Client: The target is the DUF504 domain-containing protein, with this sequence: METKFELIEKELIENLYFPTEQVLEELKDRTQLKAELERAQVLGNVEHAKIKIYFEDAVSKKVVDTTVWGVTDQEIILKKGVTIPIHRIYKIV

The starting minibinder is: SHYRYANTPGYTRAEKQRILIELVREVSAAHPGDEAADREIIRLQLIADETGDYARVFRALEEML

The two are predicted to dock like this:
């Protein structure tokens, strides 16, 4: 049975609670994700393209479809300044 | 100074990133539905990431308030 990510509107993300545990156990996967996020930031700057961000809060696996505005050391910054901690992100598409 | 964050050399990188996020949220809220403002916010965040010149970026964001 495949795990399903439920769609969430970005405005609701600020109310979520994020555990401290990393969702990607392997360093190579975390390194690849960071590179993908940095490319998505550039793409958002040039193309204003929406991407899907797959993540998990304390409750469930979620997906948001929005533009990446920025990337800090620990957080991704989405449209309107909504943030998701990078250690809770599985992948972006 | 007319800027809240005119002197940022006393802040750590983590503190500057926290200030950046706060300013981005404020400017976005001040310009709801404004795509040109959104593009400028994105551009300024990229400048901060690429250059580390947070003082310049903070001034530019504050000018948009």
């Amino acid at each position: 049975m495949e795990t399903k990510f439920e769609l969430i509107e970005k405005e609701l993300i600020e109310n979520l609670y994020f555990p401290t545990e990393q969702v990607l156990e392997e360093l190579k996967d975390r390194t690849q994700l960071k590179a993908e996020l940095e490319r998505a930031q550039v793409l958002g700057n040039v193309e204003h393209a929406k991407i899907k961000i797959y993540f998990e809060d304390a409750v469930s696996k979620k997906v948001v479809d929005t533009t990446v505005w920025g990337v800090t050391d620990q957080e991704i910054i989405l449209k309107k300044g909504v943030t998701i901690p990078i250690h809770r992100i599985y992948k972006i598409v | 100074s007319h800027y809240r964050y005119a002197n940022t050399p006393g802040y750590t990188r983590a503190e500057k990133q926290r200030i950046l996020i706060e300013l981005v949220r404020e400017v976005s809220a001040a310009h709801p539905g404004d795509e040109a403002a959104d593009r400028e916010i994105i551009r300024l965040q990229l400048i901060a990431d690429e250059t580390g010149d947070y003082a310049r970026v903070f001034r530019a964001l504050e000018e948009m308030l």

Consultant: All the structures and binding outcomes we discuss are computer predictions, not measurements.

Client: The first step makes Arg13→Met and Arg39→Asp in the binder. Arg13 forms a salt bridge with target Asp73, and Arg39 lies against target His48. What happens?

Consultant: The pair is computed to be strongly unfavorable, so the starting design remains our reference, the best so far. Met13 hardly reaches Asp73. Asp39 hydrogen bonds to His48, but binder Gln45 loses its hydrogen bond to the backbone of target Trp69. The missing salt bridge is a plausible cause, though either change could be responsible.

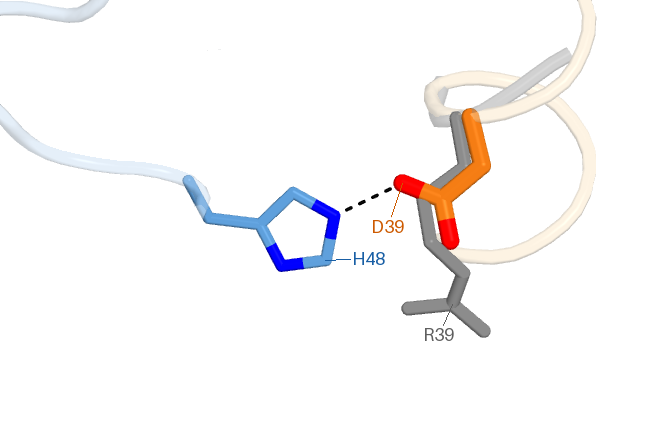
Arg39→Asp beside target His48, with the old side chain in gray, the new one in orange and target residues in blue. These views use one predicted model apiece and draw its polar contacts as dashes; a bond that most other predictions lack is treated as absent in the text.

Client: What about Ala37→Val with Asp38→Glu, in the binder's third helix? Ala37 has no lasting target contact, while Asp38 rests on target Trp69.

Consultant: These are also computed to be very unfavorable. Val37 stays off the target, and Glu38 keeps the Trp69 contact while adding a salt bridge to target Lys79. The contacts don't explain the setback.

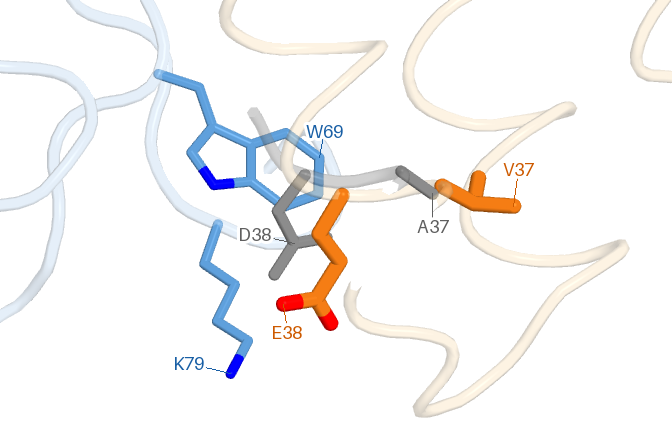
Asp38→Glu and Ala37→Val, with target Trp69 and Lys79.

Client: Next come Asp49→Gln and Ala60→Gly. Asp49 only grazes target Gln41 and Val71, and Ala60, in the fourth helix, has no steady contact.

Consultant: This step is computed to be favorable, and both changes enter the reference. Gln49 hydrogen bonds to target Gln41, Gly60 remains off the interface, and binder Gln45 loses its bond to the Trp69 backbone. A longer, uncharged side chain may suit position 49, near the target's acidic Glu38, but its effect can't be separated from the glycine's.

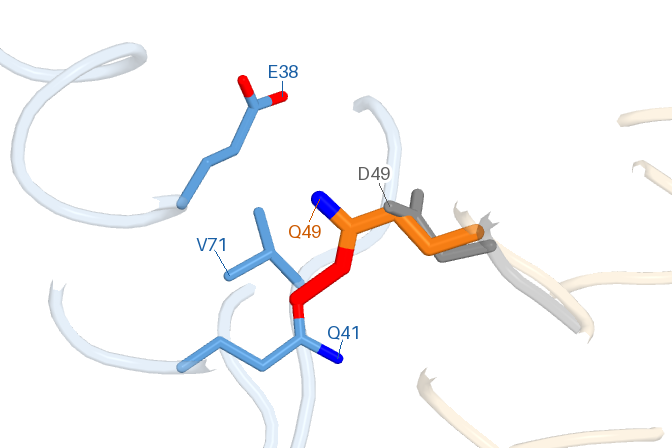
Asp49→Gln, with target Glu38, Gln41 and Val71.

Client: And Leu46→Tyr? The leucine sits against Gln41 and Asn45 on a target helix.

Consultant: That is computed to be about neutral, so the reference stands. Tyr46 touches target Asn45 but not Gln41. There seems to be room for a ring, with nothing gained from it.

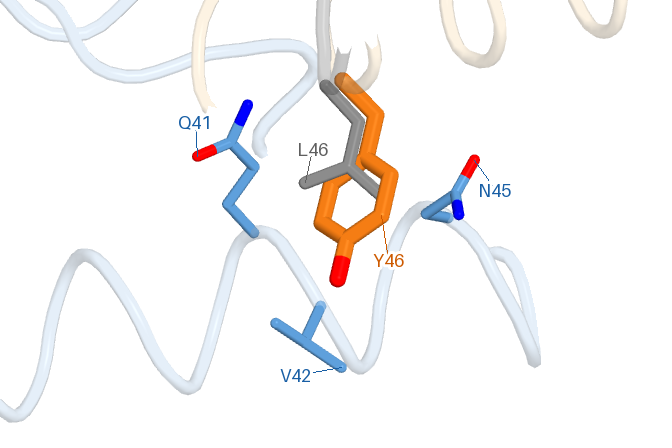
Leu46→Tyr, with target Gln41, Val42 and Asn45.

Client: In this reference, Arg39 both touches and hydrogen bonds to target His48. How does Arg39→Lys fare?

Consultant: The computed outcome is essentially unchanged, and we keep arginine. Lys39 lies against His48 without the hydrogen bond, while binder Gln45 regains its bond to the Trp69 backbone. The bond to His48 appears dispensable.

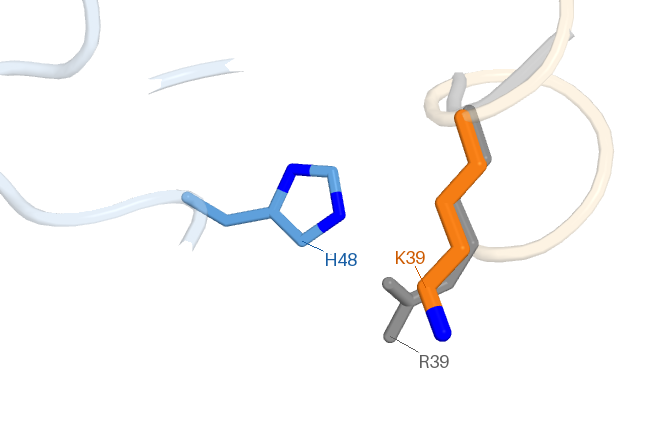
Arg39→Lys beside target His48.

Client: Take Gln17→Asn with Gln45→Trp. Gln17, in the second helix, touches target Thr72 and hydrogen bonds to both the backbone and side chain of Asp73. Gln45 rests on target Trp69 and Ile77.

Consultant: Together they are computed to be heavily unfavorable. No reliable bound arrangement emerges, so there are no new contacts to read. Asparagine may be too short to reach Asp73, or tryptophan too bulky for the target's strands.

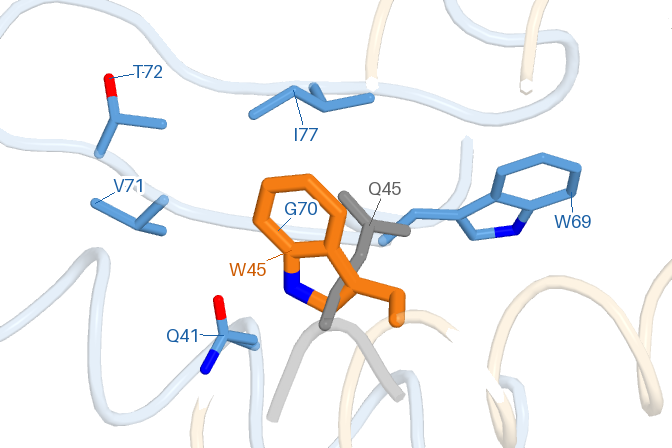
Gln45→Trp, with target Gln41, Trp69, Gly70, Val71, Thr72 and Ile77.

Client: Suppose Arg39→Lys, at the His48 contact, is combined with Ile41→Glu. Binder Ile41 leans on target Trp69.

Consultant: The combination is computed to be sharply unfavorable, and the binder's placement becomes uncertain. Since Lys39 alone is neutral, Glu41 is the likely cause. It probably puts a charge where the tryptophan ring needs nonpolar cover.

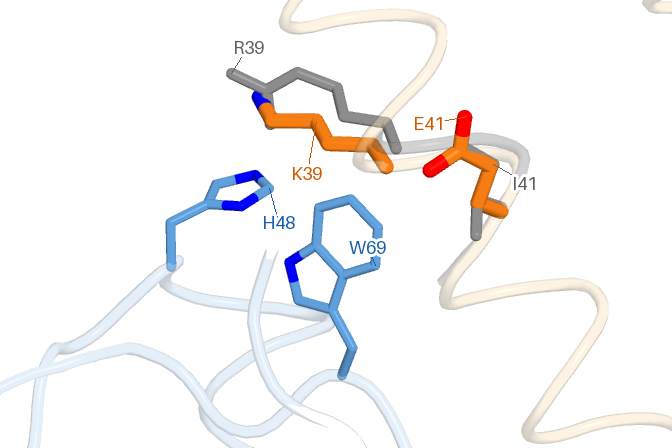
Arg39→Lys and Ile41→Glu, overlaid on the reference's pose, with target His48 and Trp69.

Client: How about Arg13→Gln and Arg39→Leu? The arginines are the partners of target Asp73 and His48, respectively.

Consultant: By a wide margin, that is computed to be unfavorable. Gln13 scarcely meets Asp73, Leu39 touches His48 without a hydrogen bond, and binder Gln45 slips off target Ile77. As with methionine, position 13 loses its salt bridge, which suggests the charge matters. Both steps also remove the charge at 39, however.

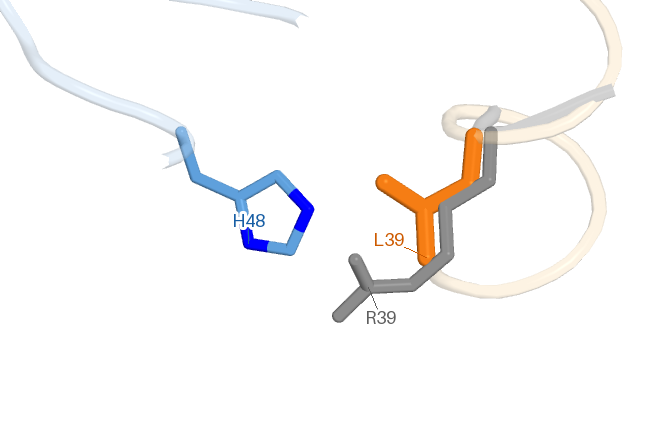
Arg39→Leu beside target His48.

Client: Now Arg25→Tyr with Ile41→Glu. Arg25, in the second helix, lies on target Gly81 and hydrogen bonds to its backbone and to Thr83. Ile41 covers Trp69.

Consultant: This is computed to be highly unfavorable, with no dependable pose. Tyrosine is unlikely to reproduce arginine's two hydrogen bonds, but Glu41 is already suspect, so we learn little about position 25 itself.

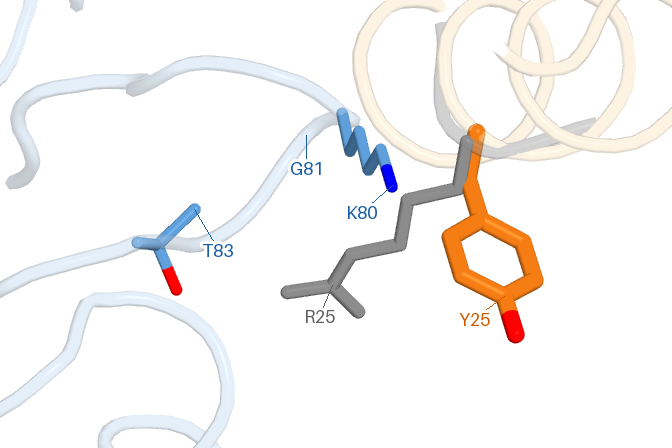
Arg25→Tyr, overlaid on the reference's pose, with target Lys80, Gly81 and Thr83.

Client: What does Gln17→Lys do alone, where the glutamine meets the target's Thr72 and Asp73 loop?

Consultant: It is computed to be severely unfavorable, leaving the binder without a well-defined position. A positive charge near Asp73 looks attractive, but this site probably needs an amide at just the right reach to bond with both backbone and side chain. That would also fit the result with the shorter asparagine.

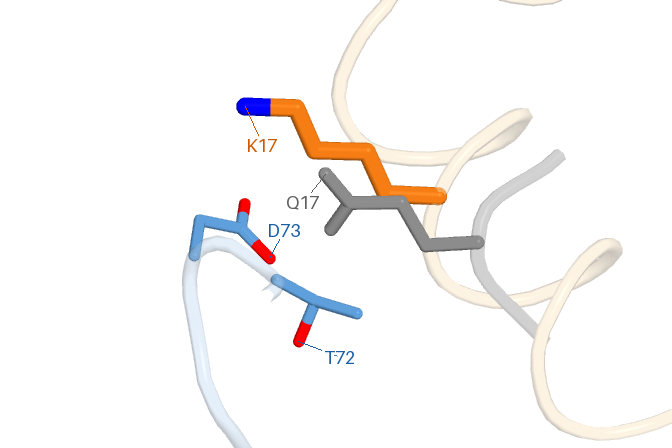
Gln17→Lys, with target Thr72 and Asp73.

Client: Consider Ile21→Thr and Leu46→Glu. Ile21 nestles against target Ile77 and Thr83, and Leu46 against target Gln41 and Asn45.

Consultant: A strongly unfavorable result is computed, again without a trustworthy complex. Each change replaces a hydrophobic side chain with a polar one. Threonine may cover Ile77 poorly, and position 46 may accept a ring but not a charge. Either could account for it.

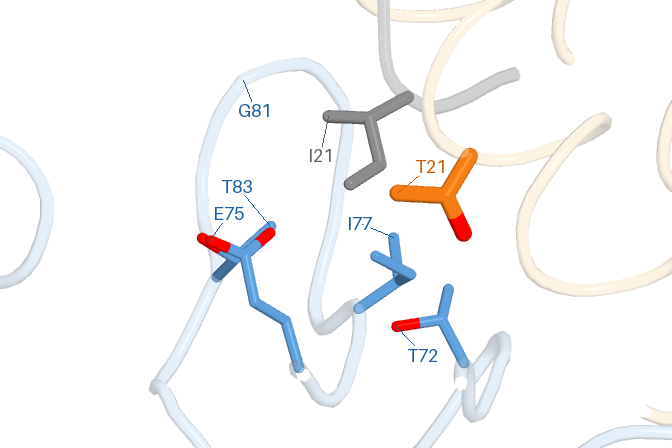
Ile21→Thr, with target Thr72, Glu75, Ile77, Gly81 and Thr83.

Client: And Arg13→Tyr with Ser28→Glu? Arg13 pairs with target Asp73, while Ser28 fits against target Trp69 and Lys80.

Consultant: These are computed to be very unfavorable, and the binder finds no convincing place on the target. Tyrosine cannot form the salt bridge, and glutamate may crowd Trp69 despite the lysine nearby. Their shares of the loss are unknown.

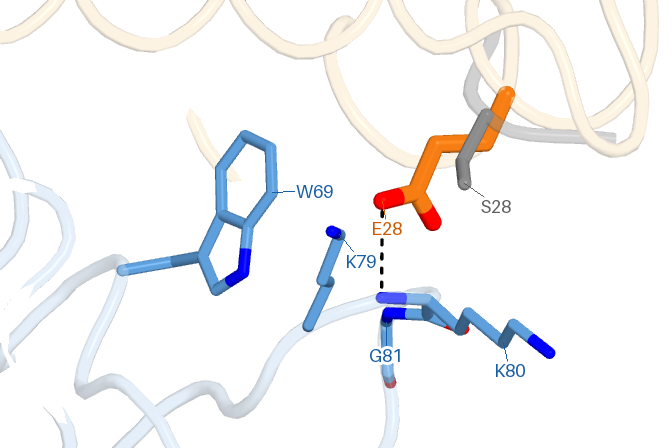
Ser28→Glu, with target Trp69, Lys79, Lys80 and Gly81.

Client: What of Arg25→Phe with Gln49→His? Arg25 hydrogen bonds to target Gly81 and Thr83, and Gln49 to target Gln41.

Consultant: The pair is computed to be deeply unfavorable, with the pose unresolved. Phenylalanine's side chain can donate neither of arginine's hydrogen bonds, a plausible cause, though this step alone doesn't clear the histidine.

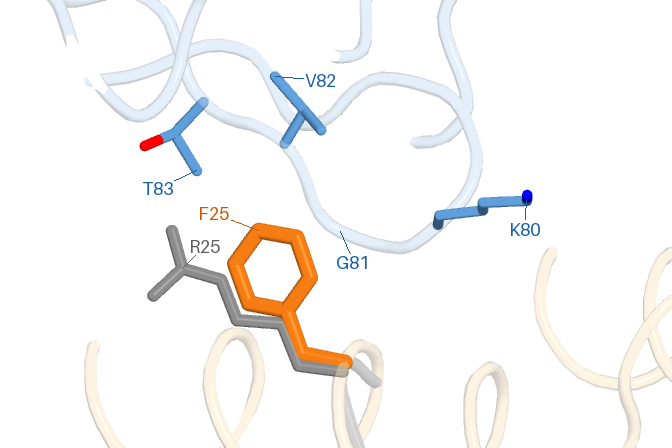
Arg25→Phe, overlaid on the reference's pose, with target Lys80, Gly81, Val82 and Thr83.

Client: Then there is Ala48→Leu, at a third-helix position with no steady target contact.

Consultant: This one is computed to be favorable and becomes the reference. Leu48 makes no steady target contact either. Elsewhere, binder Leu20 now meets target Ile77, while Gln45 leaves Ile77 and Gln49 loses its bond to target Gln41. The leucine may adjust how the binder's helices sit together, an indirect effect that the contacts can't confirm.

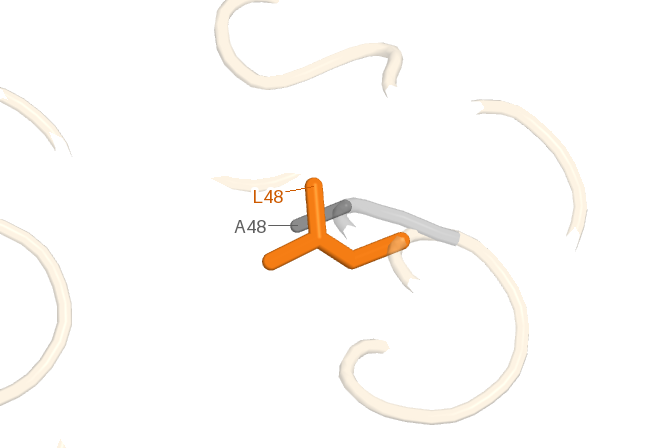
Ala48→Leu, with no target residue close enough to be drawn.

Client: From there, how do Gln45→Asn and Gln49→His fare? Gln45 rests on target Trp69 and has a backbone hydrogen bond with target Gln41. Gln49 now just brushes target Glu38, Gln41 and Val42.

Consultant: They are computed to be favorable, and both are carried forward. Binder Asn45 keeps those contacts and adds target Gly70, while His49 settles against target Glu38. The shorter amide may fit the strand more snugly, and histidine may complement the acid, but neither change is isolated. This does point to Phe25 as the trouble in the earlier step with His49.

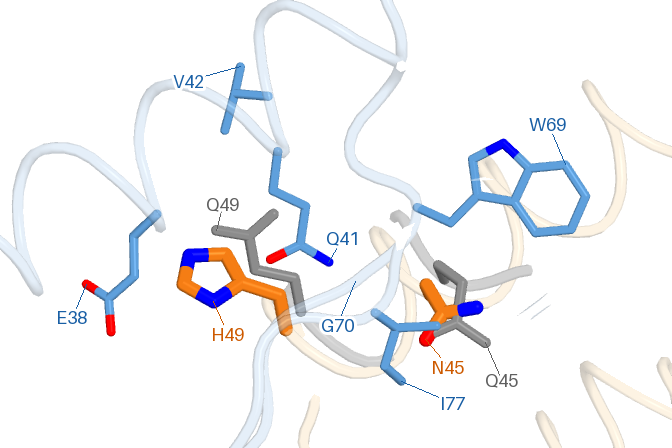
Gln45→Asn and Gln49→His, with target Glu38, Gln41, Val42, Trp69, Gly70 and Ile77.

Client: What about Asp38→Gln with Arg43→Asn? Asp38 lies on target Trp69, and Arg43 only skims target Asn45.

Consultant: That step is computed to be unfavorable, so the reference holds. Gln38 still touches Trp69 and Asn43 still skims Asn45, so the contacts offer no explanation. Both steps that lengthen residue 38 lose ground, though each includes another change.

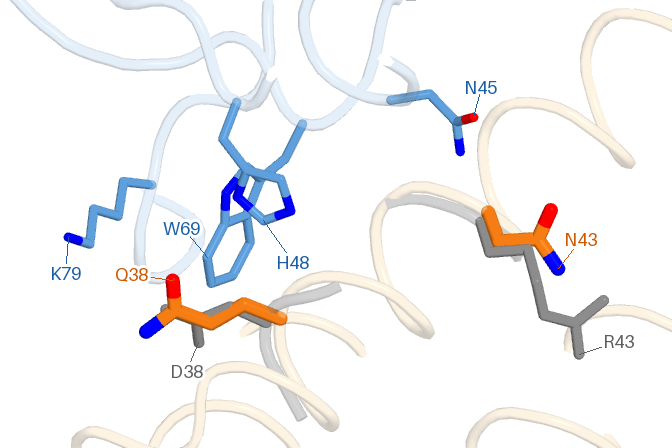
Asp38→Gln and Arg43→Asn, with target Asn45, His48, Trp69 and Lys79.

Client: Which design comes out best overall?

Consultant: The one carrying Gln45→Asn, Ala48→Leu, Asp49→His and Ala60→Gly. It is computed to be far more favorable than the start, with a confidently predicted interface. Its sequence is: SHYRYANTPGYTRAEKQRILIELVREVSAAHPGDEAADREIIRLNLILHETGDYARVFRGLEEML

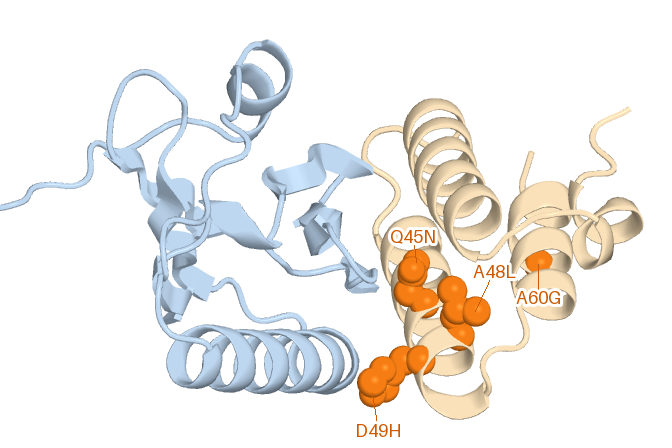
The whole final complex, with the target in pale blue, the binder in pale orange and side chains that differ from the start as orange spheres.

Client: So what does this target want from a binder?

Consultant: The predictions favor a nonpolar patch over the target's strands. Binder Val24, Ile41 and Ile42 cover Trp69, flanked by the compact Ser28, Asp38 and Asn45, while Leu20 and Ile21 cover Ile77.

Around that patch they favor well-placed polar groups: glutamine at 17 for the target's Asp73 loop, and probably arginine at 13 for Asp73 and at 25 for Gly81 and Thr83. Against the target's helix, position 46 takes leucine or tyrosine, and the best design has histidine at 49. Position 39 accepts arginine or lysine, and leucine at 48 helps from outside the interface.

The clearest things to avoid are lysine at 17 and glutamate at 41. Paired changes also caution against replacing Arg13 or Arg25, making 21 or 46 more polar, and enlarging 28, 38 or 45. An extra salt bridge or hydrogen bond is no guarantee of better predicted binding.